# Designing a nanobody against a biotin carboxyl carrier protein

The target is the biotin carboxyl carrier protein subunit of acetyl-CoA carboxylase from a Porticoccaceae bacterium.

Target sequence: MRLHLKSHVAGQVWKLVTQVGDDILADQVILIVECMKMEIPIVSTTSGKLVELRVSEKDLLVENQTVAVLETGQ

Starting nanobody, numbered sequentially along the chain: QVQLQESGGGLVQAGGSLRLSCKASGIILSLYFTTWYRQAPGKERELVALITPGGGTYTVDSVKGRFTISRDNVQNTVYLEMNNLKPEDTAVYYCNAFDYAIMTGYWGQGTQVTVSS

A model of the two together, with the target as the first chain:
């Protein structure tokens, strides 16, 4: 099953912490967005394999934009 | 009333170690994203390390391998273990606890870290 990870906030991608192909644990930081001069981590709620990263560092994001896709066993 | 209290700062020689503490009252830190920031005079505040409610961590490259963030849920305290300190680490260190689901957050008053050569 594919899970879309979304940014809750508009902002700019500050740091990619993971890469496509990584095995991801629940609560693992995937990437960090800068919004209102704060660094806001995007975390996964489940474990899975990171199959897509749809953004690069410095990309501008809109609220609710999909930033990554996980392949989960559920 | 919510309060974050930083402690553990001070004057230390280059190469030394300090452990900062951020003790919370009025909130449970394991429900918040907790971040250490630092600000040197005349510079912008910068992220140092963060810990998620689930225990995931991130530490910036400039201090990676030297600083470690951790949380003690019994003490309701987040720590920043700082080793191999350098003069460029001199700053006021601030603890921030933030809930991004409701966009509510709290700041401590800061603790001074001074690293002499």
């Amino acid at each position: 099953m594919r899970l879309h990870l979304k940014s809750h906030v508009a902002g700019q991608v500050w740091k990619l912490v993971t890469q496509v192909g990584d095995d991801i644990l629940a609560d693992q930081v995937i990437l960090i967005v800068e919004c209102m001069k704060m660094e806001i981590p995007i975390v996964s709620t489940t474990s899975g394999k990171l199959v897509e990263l749809r953004v690069s560092e410095k990309d501008l994001l809109v609220e609710n934009q999909t930033v990554a896709v996980l392949e989960t066993g559920q | 009333q919510v309060q974050l209290q930083e402690s553990g700062g001070g004057l230390v020689q280059a190469g030394g170690s300090l452990r900062l503490s951020c003790k919370a009252s009025g909130i449970i830190l394991s429900l918040y994203f907790t971040t250490w920031y630092r600000q040197a005079p005349g510079k912008e505040r910068e992220l140092v390390a963060l810990i998620t409610p689930g225990g995931g961590t991130y530490t910036v490259d400039s201090v990676k391998g030297r600083f470690t963030i951790s949380r003690d849920n019994v003490q309701n305290t987040v720590y920043l273990e700082m080793n191999n300190l350098k003069p460029e680490d001199t700053a006021v260190y601030y603890c921030n606890a933030f809930d991004y689901a409701i966009m509510t957050g709290y700041w401590g008053q800061g603790t001074q870290v001074t690293v002499s050569s």

Every structure and effect described here is a computer prediction, not a measurement.

## 1. Glycine 56 to tyrosine

In what direction, if any, would glycine 56 to tyrosine move binding to the target?

Prediction: Downward.

The binder's Gly56, in CDR2, only grazes the target's Asp27, whereas tyrosine lies against target Leu25, Asp27 and Gln28. The added contact does not pay off, perhaps because the loop relies on glycine's backbone freedom.

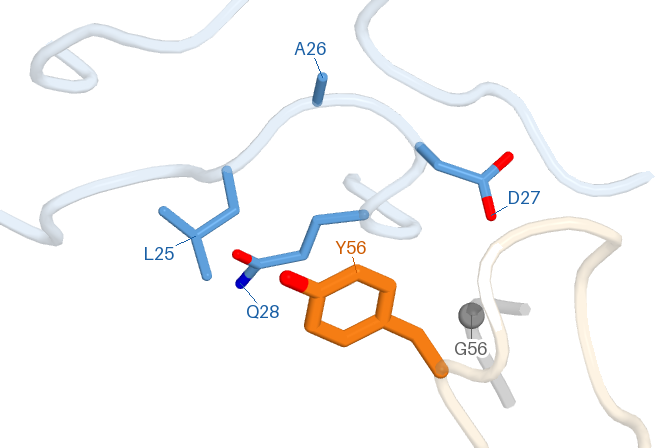
Glycine 56 to tyrosine beside target Leu25, Ala26, Asp27 and Gln28, with the old residue gray, the new one orange and the target blue. Throughout, dashed lines are the polar contacts of just the one model drawn; the discussion ignores those that don't recur across predictions.

## 2. Leucine 50 to phenylalanine

Is the leucine 50 to phenylalanine variant better, worse or the same as the parent sequence at binding?

Prediction: Worse.

The binder's Leu50, in CDR2, rests on the target's Pro41. Phenylalanine keeps that contact and also reaches target Val29 and Ile32. The patch is hydrophobic, so the rigid ring's drawback is probably shape rather than chemistry.

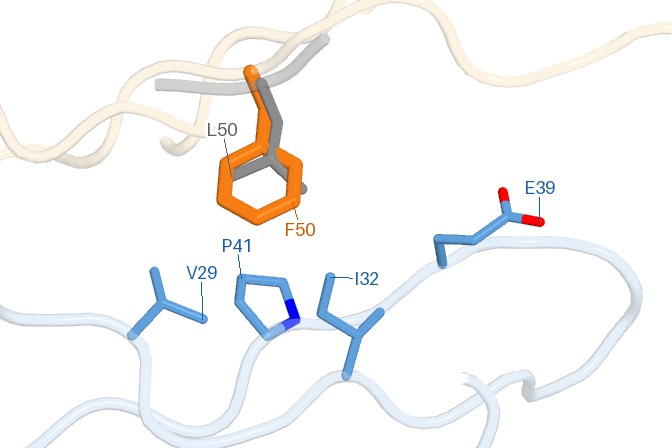
Leucine 50 to phenylalanine, with target Val29, Ile32, Glu39 and Pro41.

## 3. Tyrosine 100 to histidine

Is the tyrosine 100 to histidine variant a stronger binder than the parent sequence?

Prediction: Yes, stronger.

The binder's Tyr100, in CDR3, sits against the target's Ile40 and Pro41. Histidine keeps both and adds target His8, while the binder's Phe98 now meets Ile40. A smaller ring with polar nitrogens may better suit this partly polar spot. The mutation joins the parent sequence.

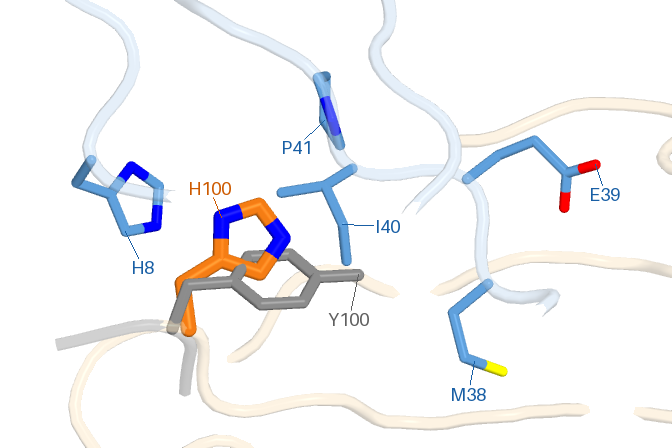
Tyrosine 100 to histidine, with target His8, Met38, Glu39, Ile40 and Pro41.

## 4. Phenylalanine 98 to leucine

What binding outcome is expected from phenylalanine 98 to leucine?

Prediction: Likely comparable to the parent sequence.

The binder's Phe98, in CDR3, touches the target's Met38 and Ile40. Leucine keeps only Met38, and the binder's Trp107 loses its own contact with that methionine. A hydrophobic side chain against Met38 seems to suffice, with or without a ring. Phe98 stays.

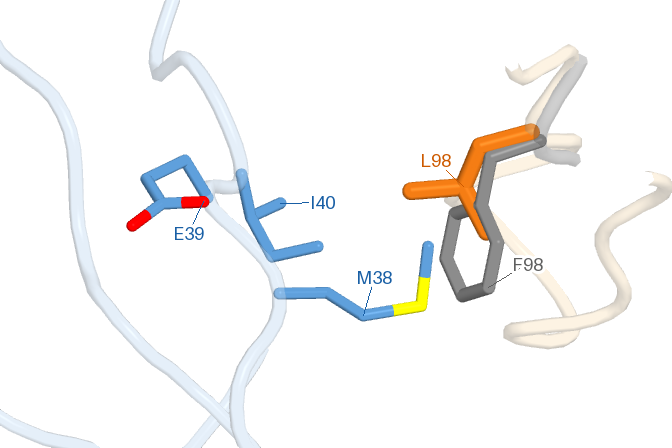
Phenylalanine 98 to leucine, with target Met38, Glu39 and Ile40.

## 5. Phenylalanine 33 to tryptophan

Compared with the parent sequence, does the phenylalanine 33 to tryptophan variant have improved binding?

Prediction: No, binding declines sharply.

The binder's Phe33, in CDR1, lies on the target's Pro41. Tryptophan does too, but the binder's His100 loses touch with that proline. The larger ring system probably crowds a site that several binder residues share.

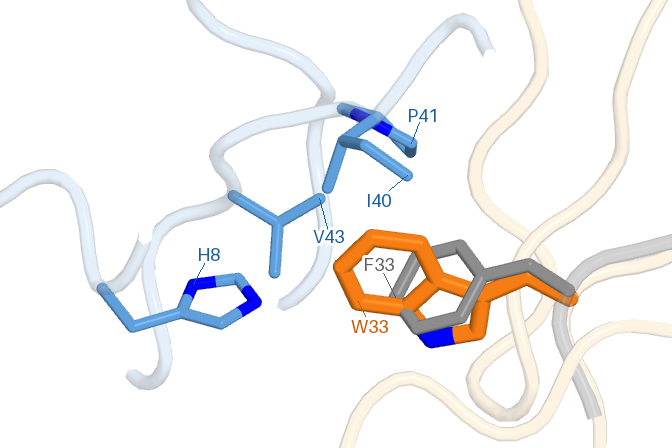
Phenylalanine 33 to tryptophan, with target His8, Ile40, Pro41 and Val43.

## 6. Phenylalanine 33 to valine

If the budget covers only variants that improve binding, does phenylalanine 33 to valine qualify?

Prediction: It qualifies; binding goes up.

Valine preserves this CDR1 position's contact with the target's Pro41. The binder's Thr52 now reaches the proline as well, though its Met103 leaves target Val9. Together with the tryptophan result, this suggests that less bulk lets neighbors settle around Pro41. Val33 is carried forward.

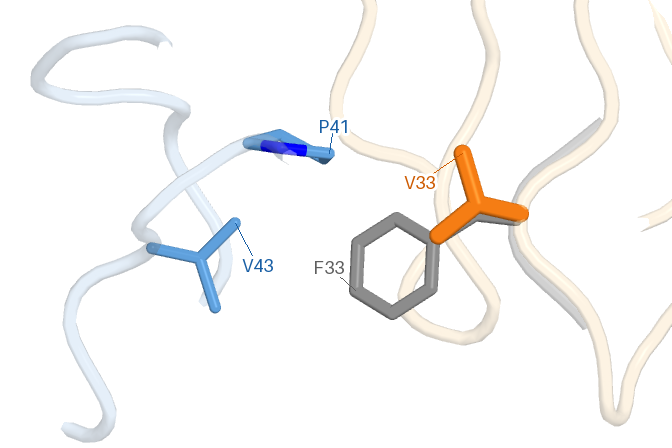
Phenylalanine 33 to valine, with target Pro41 and Val43.

## 7. Glycine 54 to alanine

Which way, if at all, would glycine 54 to alanine shift binding?

Prediction: Downward.

The binder's Gly54, in CDR2, just brushes the target's Asp27, and alanine presses a methyl group against it. A nonpolar group offers a carboxylate little, and replacing glycine may also strain the loop.

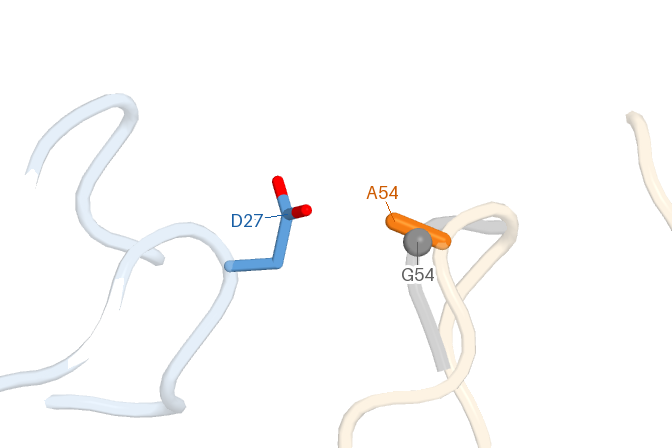
Glycine 54 to alanine, with target Asp27.

## 8. Leucine 50 to arginine

Does leucine 50 to arginine make binding better, worse or the same?

Prediction: Far worse.

Leucine at this CDR2 position covers the target's Pro41. With arginine, the model finds no reliable binding arrangement, so new contacts cannot be described. A long, charged side chain is plausibly a poor match for this hydrophobic patch.

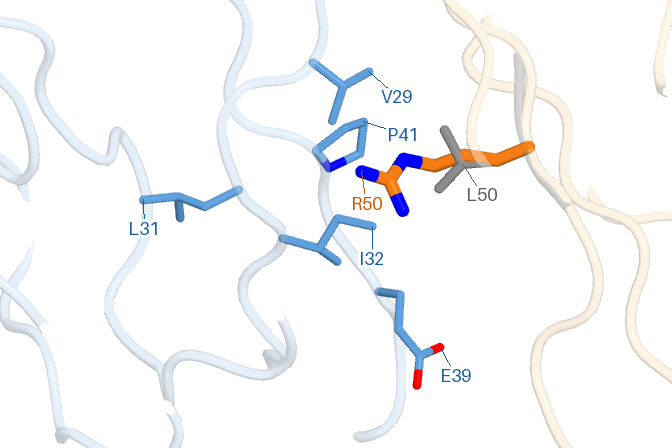
Leucine 50 to arginine, laid onto the earlier design's pose, with target Val29, Leu31, Ile32, Glu39 and Pro41.

## 9. Glycine 54 to leucine

Does the glycine 54 to leucine variant bind more strongly than the parent sequence?

Prediction: No, more weakly.

Leucine leans on the target's Asp27, which glycine hardly reaches, and the backbones of binder Gly55 and Gly56 gain hydrogen bonds to that aspartate. These gains do not explain the decline. As with alanine, the cost may lie in losing glycine or in putting a nonpolar group beside a charge.

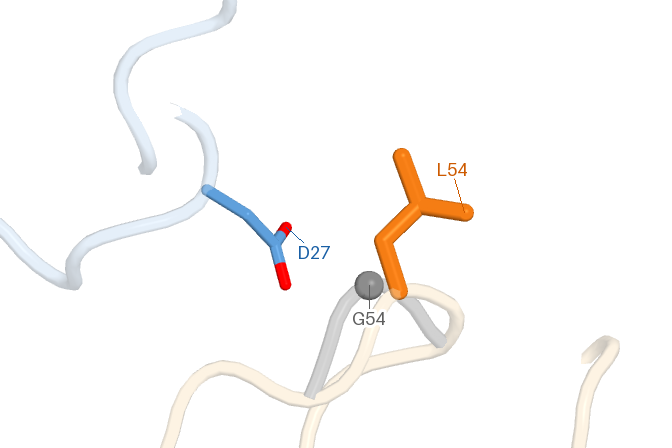
Glycine 54 to leucine, with target Asp27.

## 10. Threonine 57 to valine

What is the expected effect of threonine 57 to valine on binding?

Prediction: Likely comparable to the parent sequence.

The binder's Thr57, in CDR2, has only a glancing contact with the target's Val29, and so does valine. Trading a hydroxyl for a methyl appears to matter little this far from the target. Thr57 stays.

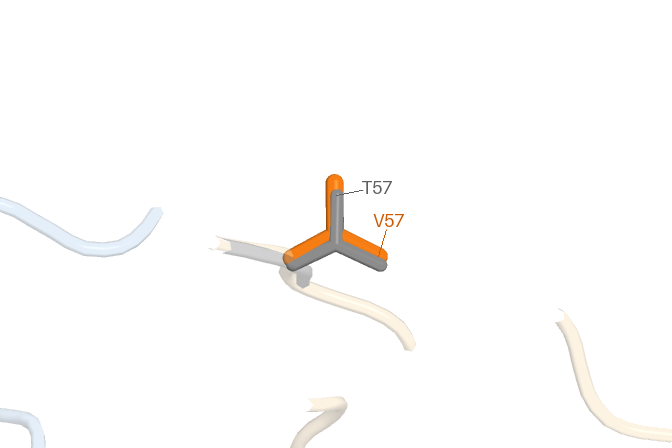
Threonine 57 to valine, with no target residue close enough to be drawn.

## 11. Tyrosine 32 to alanine

Is binding improved over the parent sequence in the tyrosine 32 to alanine variant?

Prediction: Yes, binding improves.

Neither side chain at this CDR1 position touches the target consistently, yet contacts shift elsewhere. The binder's Tyr37 gains a hydrogen bond to the backbone of target Glu39, its Asn96 meets target Met38, and its Phe98 meets target Met36. The salt bridge from binder Asp61 to target Lys15 disappears, as do the contacts of binder His100 with target Ile40 and binder Trp107 with target Met38.

The effect looks indirect, with removal of the ring perhaps letting the binder seat itself differently. Ala32 enters the parent sequence.

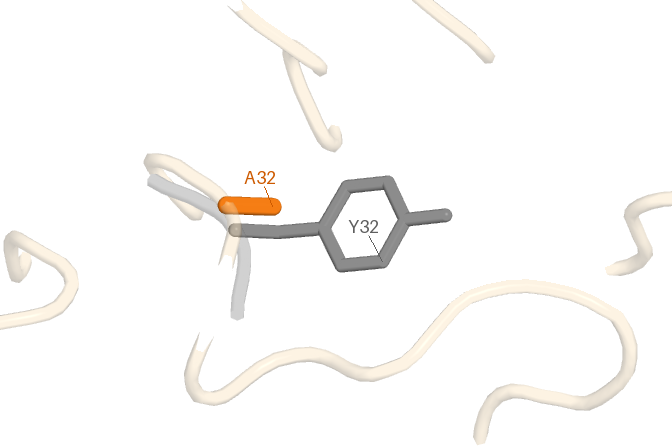
Tyrosine 32 to alanine, with no target residue close enough to be drawn.

## 12. Threonine 57 to glutamate

With funds only for variants that improve binding, does threonine 57 to glutamate make the cut?

Prediction: It doesn't; binding is flat.

Like threonine and valine, glutamate at this CDR2 position scarcely reaches the target's Val29. Tolerance of both a nonpolar and a charged replacement suggests that the side chain mostly faces solvent. Thr57 is retained.

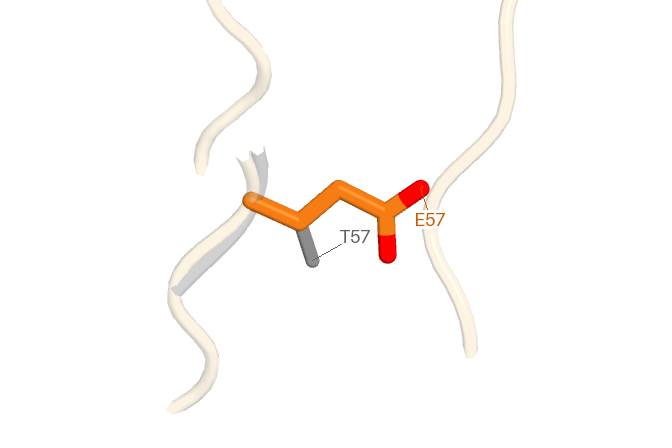
Threonine 57 to glutamate, with no target residue close enough to be drawn.

## 13. Tyrosine 58 to serine

In what direction, if any, would tyrosine 58 to serine move binding?

Prediction: Steeply downward.

The binder's Tyr58, in CDR2, spreads across the target's Trp14, Lys15, Val17 and Ile32. The serine variant yields no dependable model of the complex. Serine keeps a hydroxyl but lacks the ring that probably anchors the binder on this largely nonpolar surface.

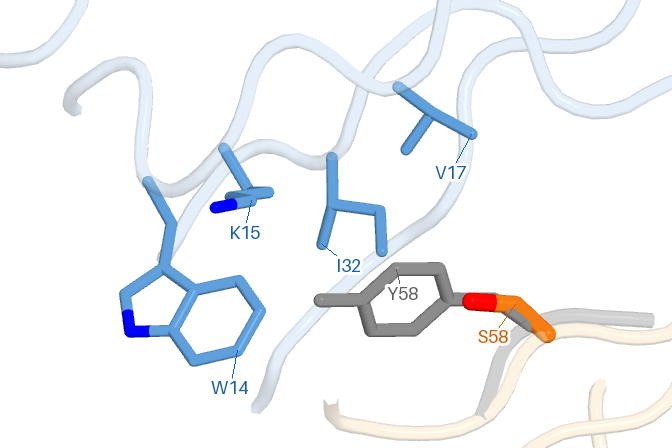
Tyrosine 58 to serine, laid onto the earlier design's pose, with target Trp14, Lys15, Val17 and Ile32.

## 14. Tyrosine 58 to isoleucine

Is the tyrosine 58 to isoleucine variant better, worse or the same as the parent sequence at binding?

Prediction: Far worse.

Tyrosine's contacts with the target's Trp14, Lys15, Val17 and Ile32 again give way to an uncertain placement. Hydrophobicity alone seems insufficient, and both replacements point to a need for tyrosine's reach and flat aromatic face.

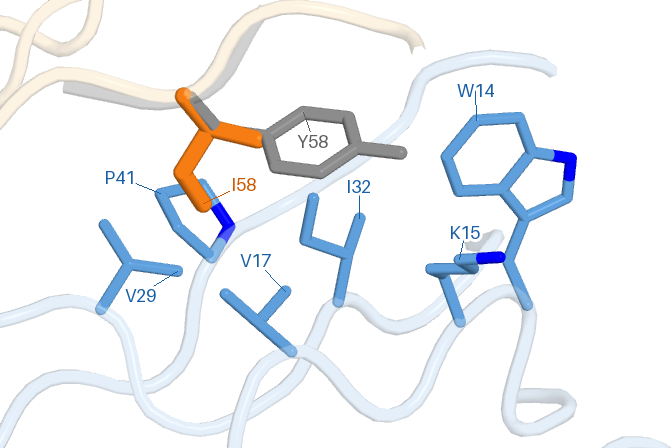
Tyrosine 58 to isoleucine, laid onto the earlier design's pose, with target Trp14, Lys15, Val17, Val29, Ile32 and Pro41.

## 15. Glycine 105 to glutamate

Is the glycine 105 to glutamate variant a stronger binder than the parent sequence?

Prediction: No, much weaker.

The binder's Gly105, in CDR3, skims the target's Met38, and glutamate pushes up against it. Binder Asn96, Phe98 and Met103 lose their contacts with target Met38, Met36 and Val9, respectively. A charged side chain here probably disturbs how the loop fits these nonpolar residues.

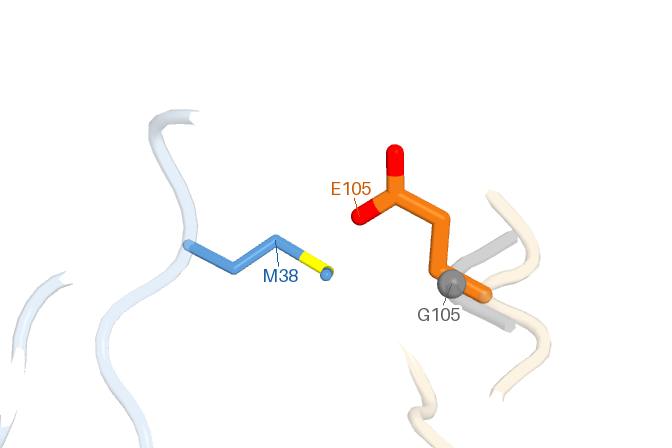
Glycine 105 to glutamate, with target Met38.

## 16. Glycine 105 to aspartate

What binding outcome is expected from glycine 105 to aspartate?

Prediction: Likely severely impaired relative to the parent sequence.

Glycine leaves room beside the target's Met38, whereas with aspartate the binder cannot be placed with any certainty. Shortening the acidic side chain is no remedy. Since both replacements are acids, charge, bulk and lost flexibility all remain possible causes.

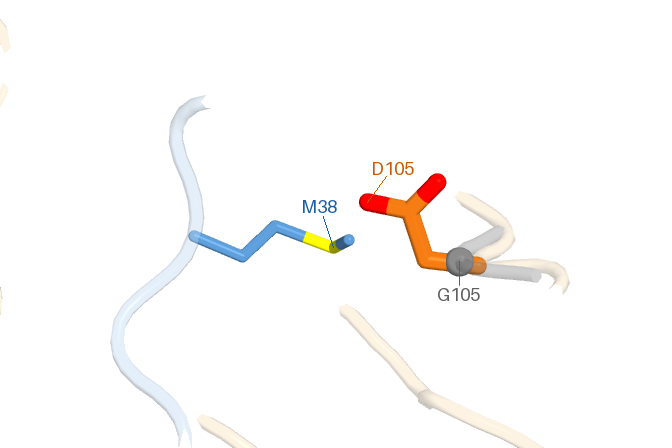
Glycine 105 to aspartate, laid onto the earlier design's pose, with target Met38.

## 17. Leucine 50 to serine

Compared with the parent sequence, does leucine 50 to serine improve binding?

Prediction: No, binding declines greatly.

Small, polar serine replaces the leucine that rests on the target's Pro41, and no trustworthy bound structure emerges. Taken with phenylalanine and arginine, this suggests that the site needs both leucine's hydrophobicity and roughly its size.

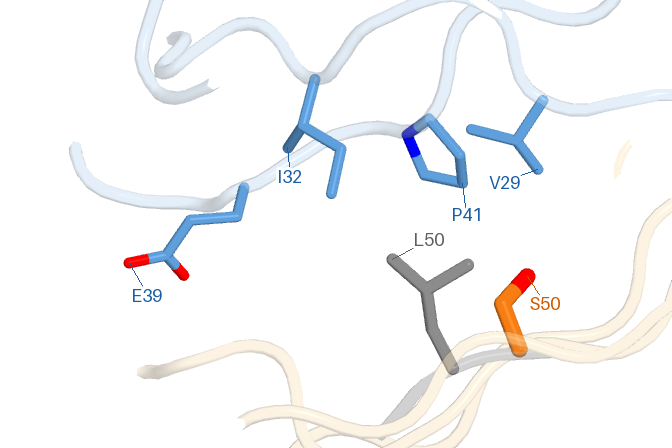
Leucine 50 to serine, with target Val29, Ile32, Glu39 and Pro41.

## What the target wants from a binder

The best design combines tyrosine 100 to histidine, phenylalanine 33 to valine and tyrosine 32 to alanine. It is predicted to bind far better than the starting nanobody, and its interface is modeled with confidence.

Final sequence: QVQLQESGGGLVQAGGSLRLSCKASGIILSLAVTTWYRQAPGKERELVALITPGGGTYTVDSVKGRFTISRDNVQNTVYLEMNNLKPEDTAVYYCNAFDHAIMTGYWGQGTQVTVSS

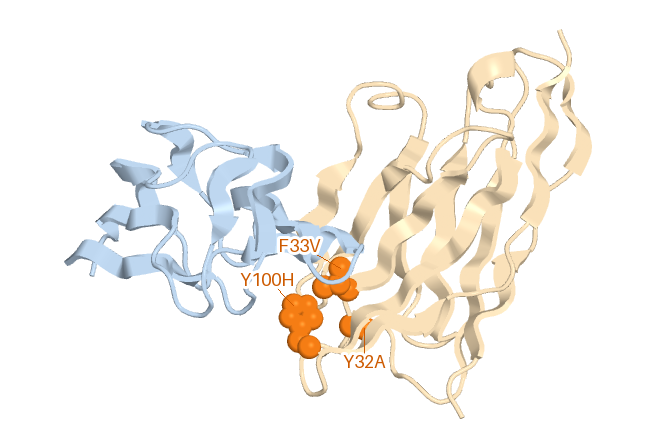
The whole final complex, with the target pale blue, the binder pale orange and the side chains that differ from the start as orange spheres.

The predictions favor close-fitting hydrophobic cover for the target's Pro41, supplied by the binder's Leu50 and compact Val33, with Thr52 touching both Pro41 and target Val43. They also favor keeping binder Tyr58 across the target's Trp14, Lys15, Val17 and Ile32.

In CDR3, they favor histidine at 100, which hydrogen-bonds to target His8 in the final model, and a hydrophobic residue at 98, where phenylalanine meets target Met36, Met38 and Ile40. Binder Asn96 and Met103 add contacts with target Met38 and Val9, respectively.

The framework takes part too, though no variant tests it. Binder Tyr37 hydrogen-bonds to the side chain and backbone of target Glu39, binder Arg45 bonds to the backbone of target Lys37, and binder Leu47 lies against target Trp14 and Glu39.

Elsewhere in the binder, the predictions favor alanine over tyrosine at 32 and glycine at 54, 56 and 105, while position 57 is tolerant. They argue against extra bulk at 33, polar or aromatic replacements at 50, losing the ring at 58 and acids at 105. Overall, fit appears to count for more than added contact, and every mutation carried forward makes a side chain smaller.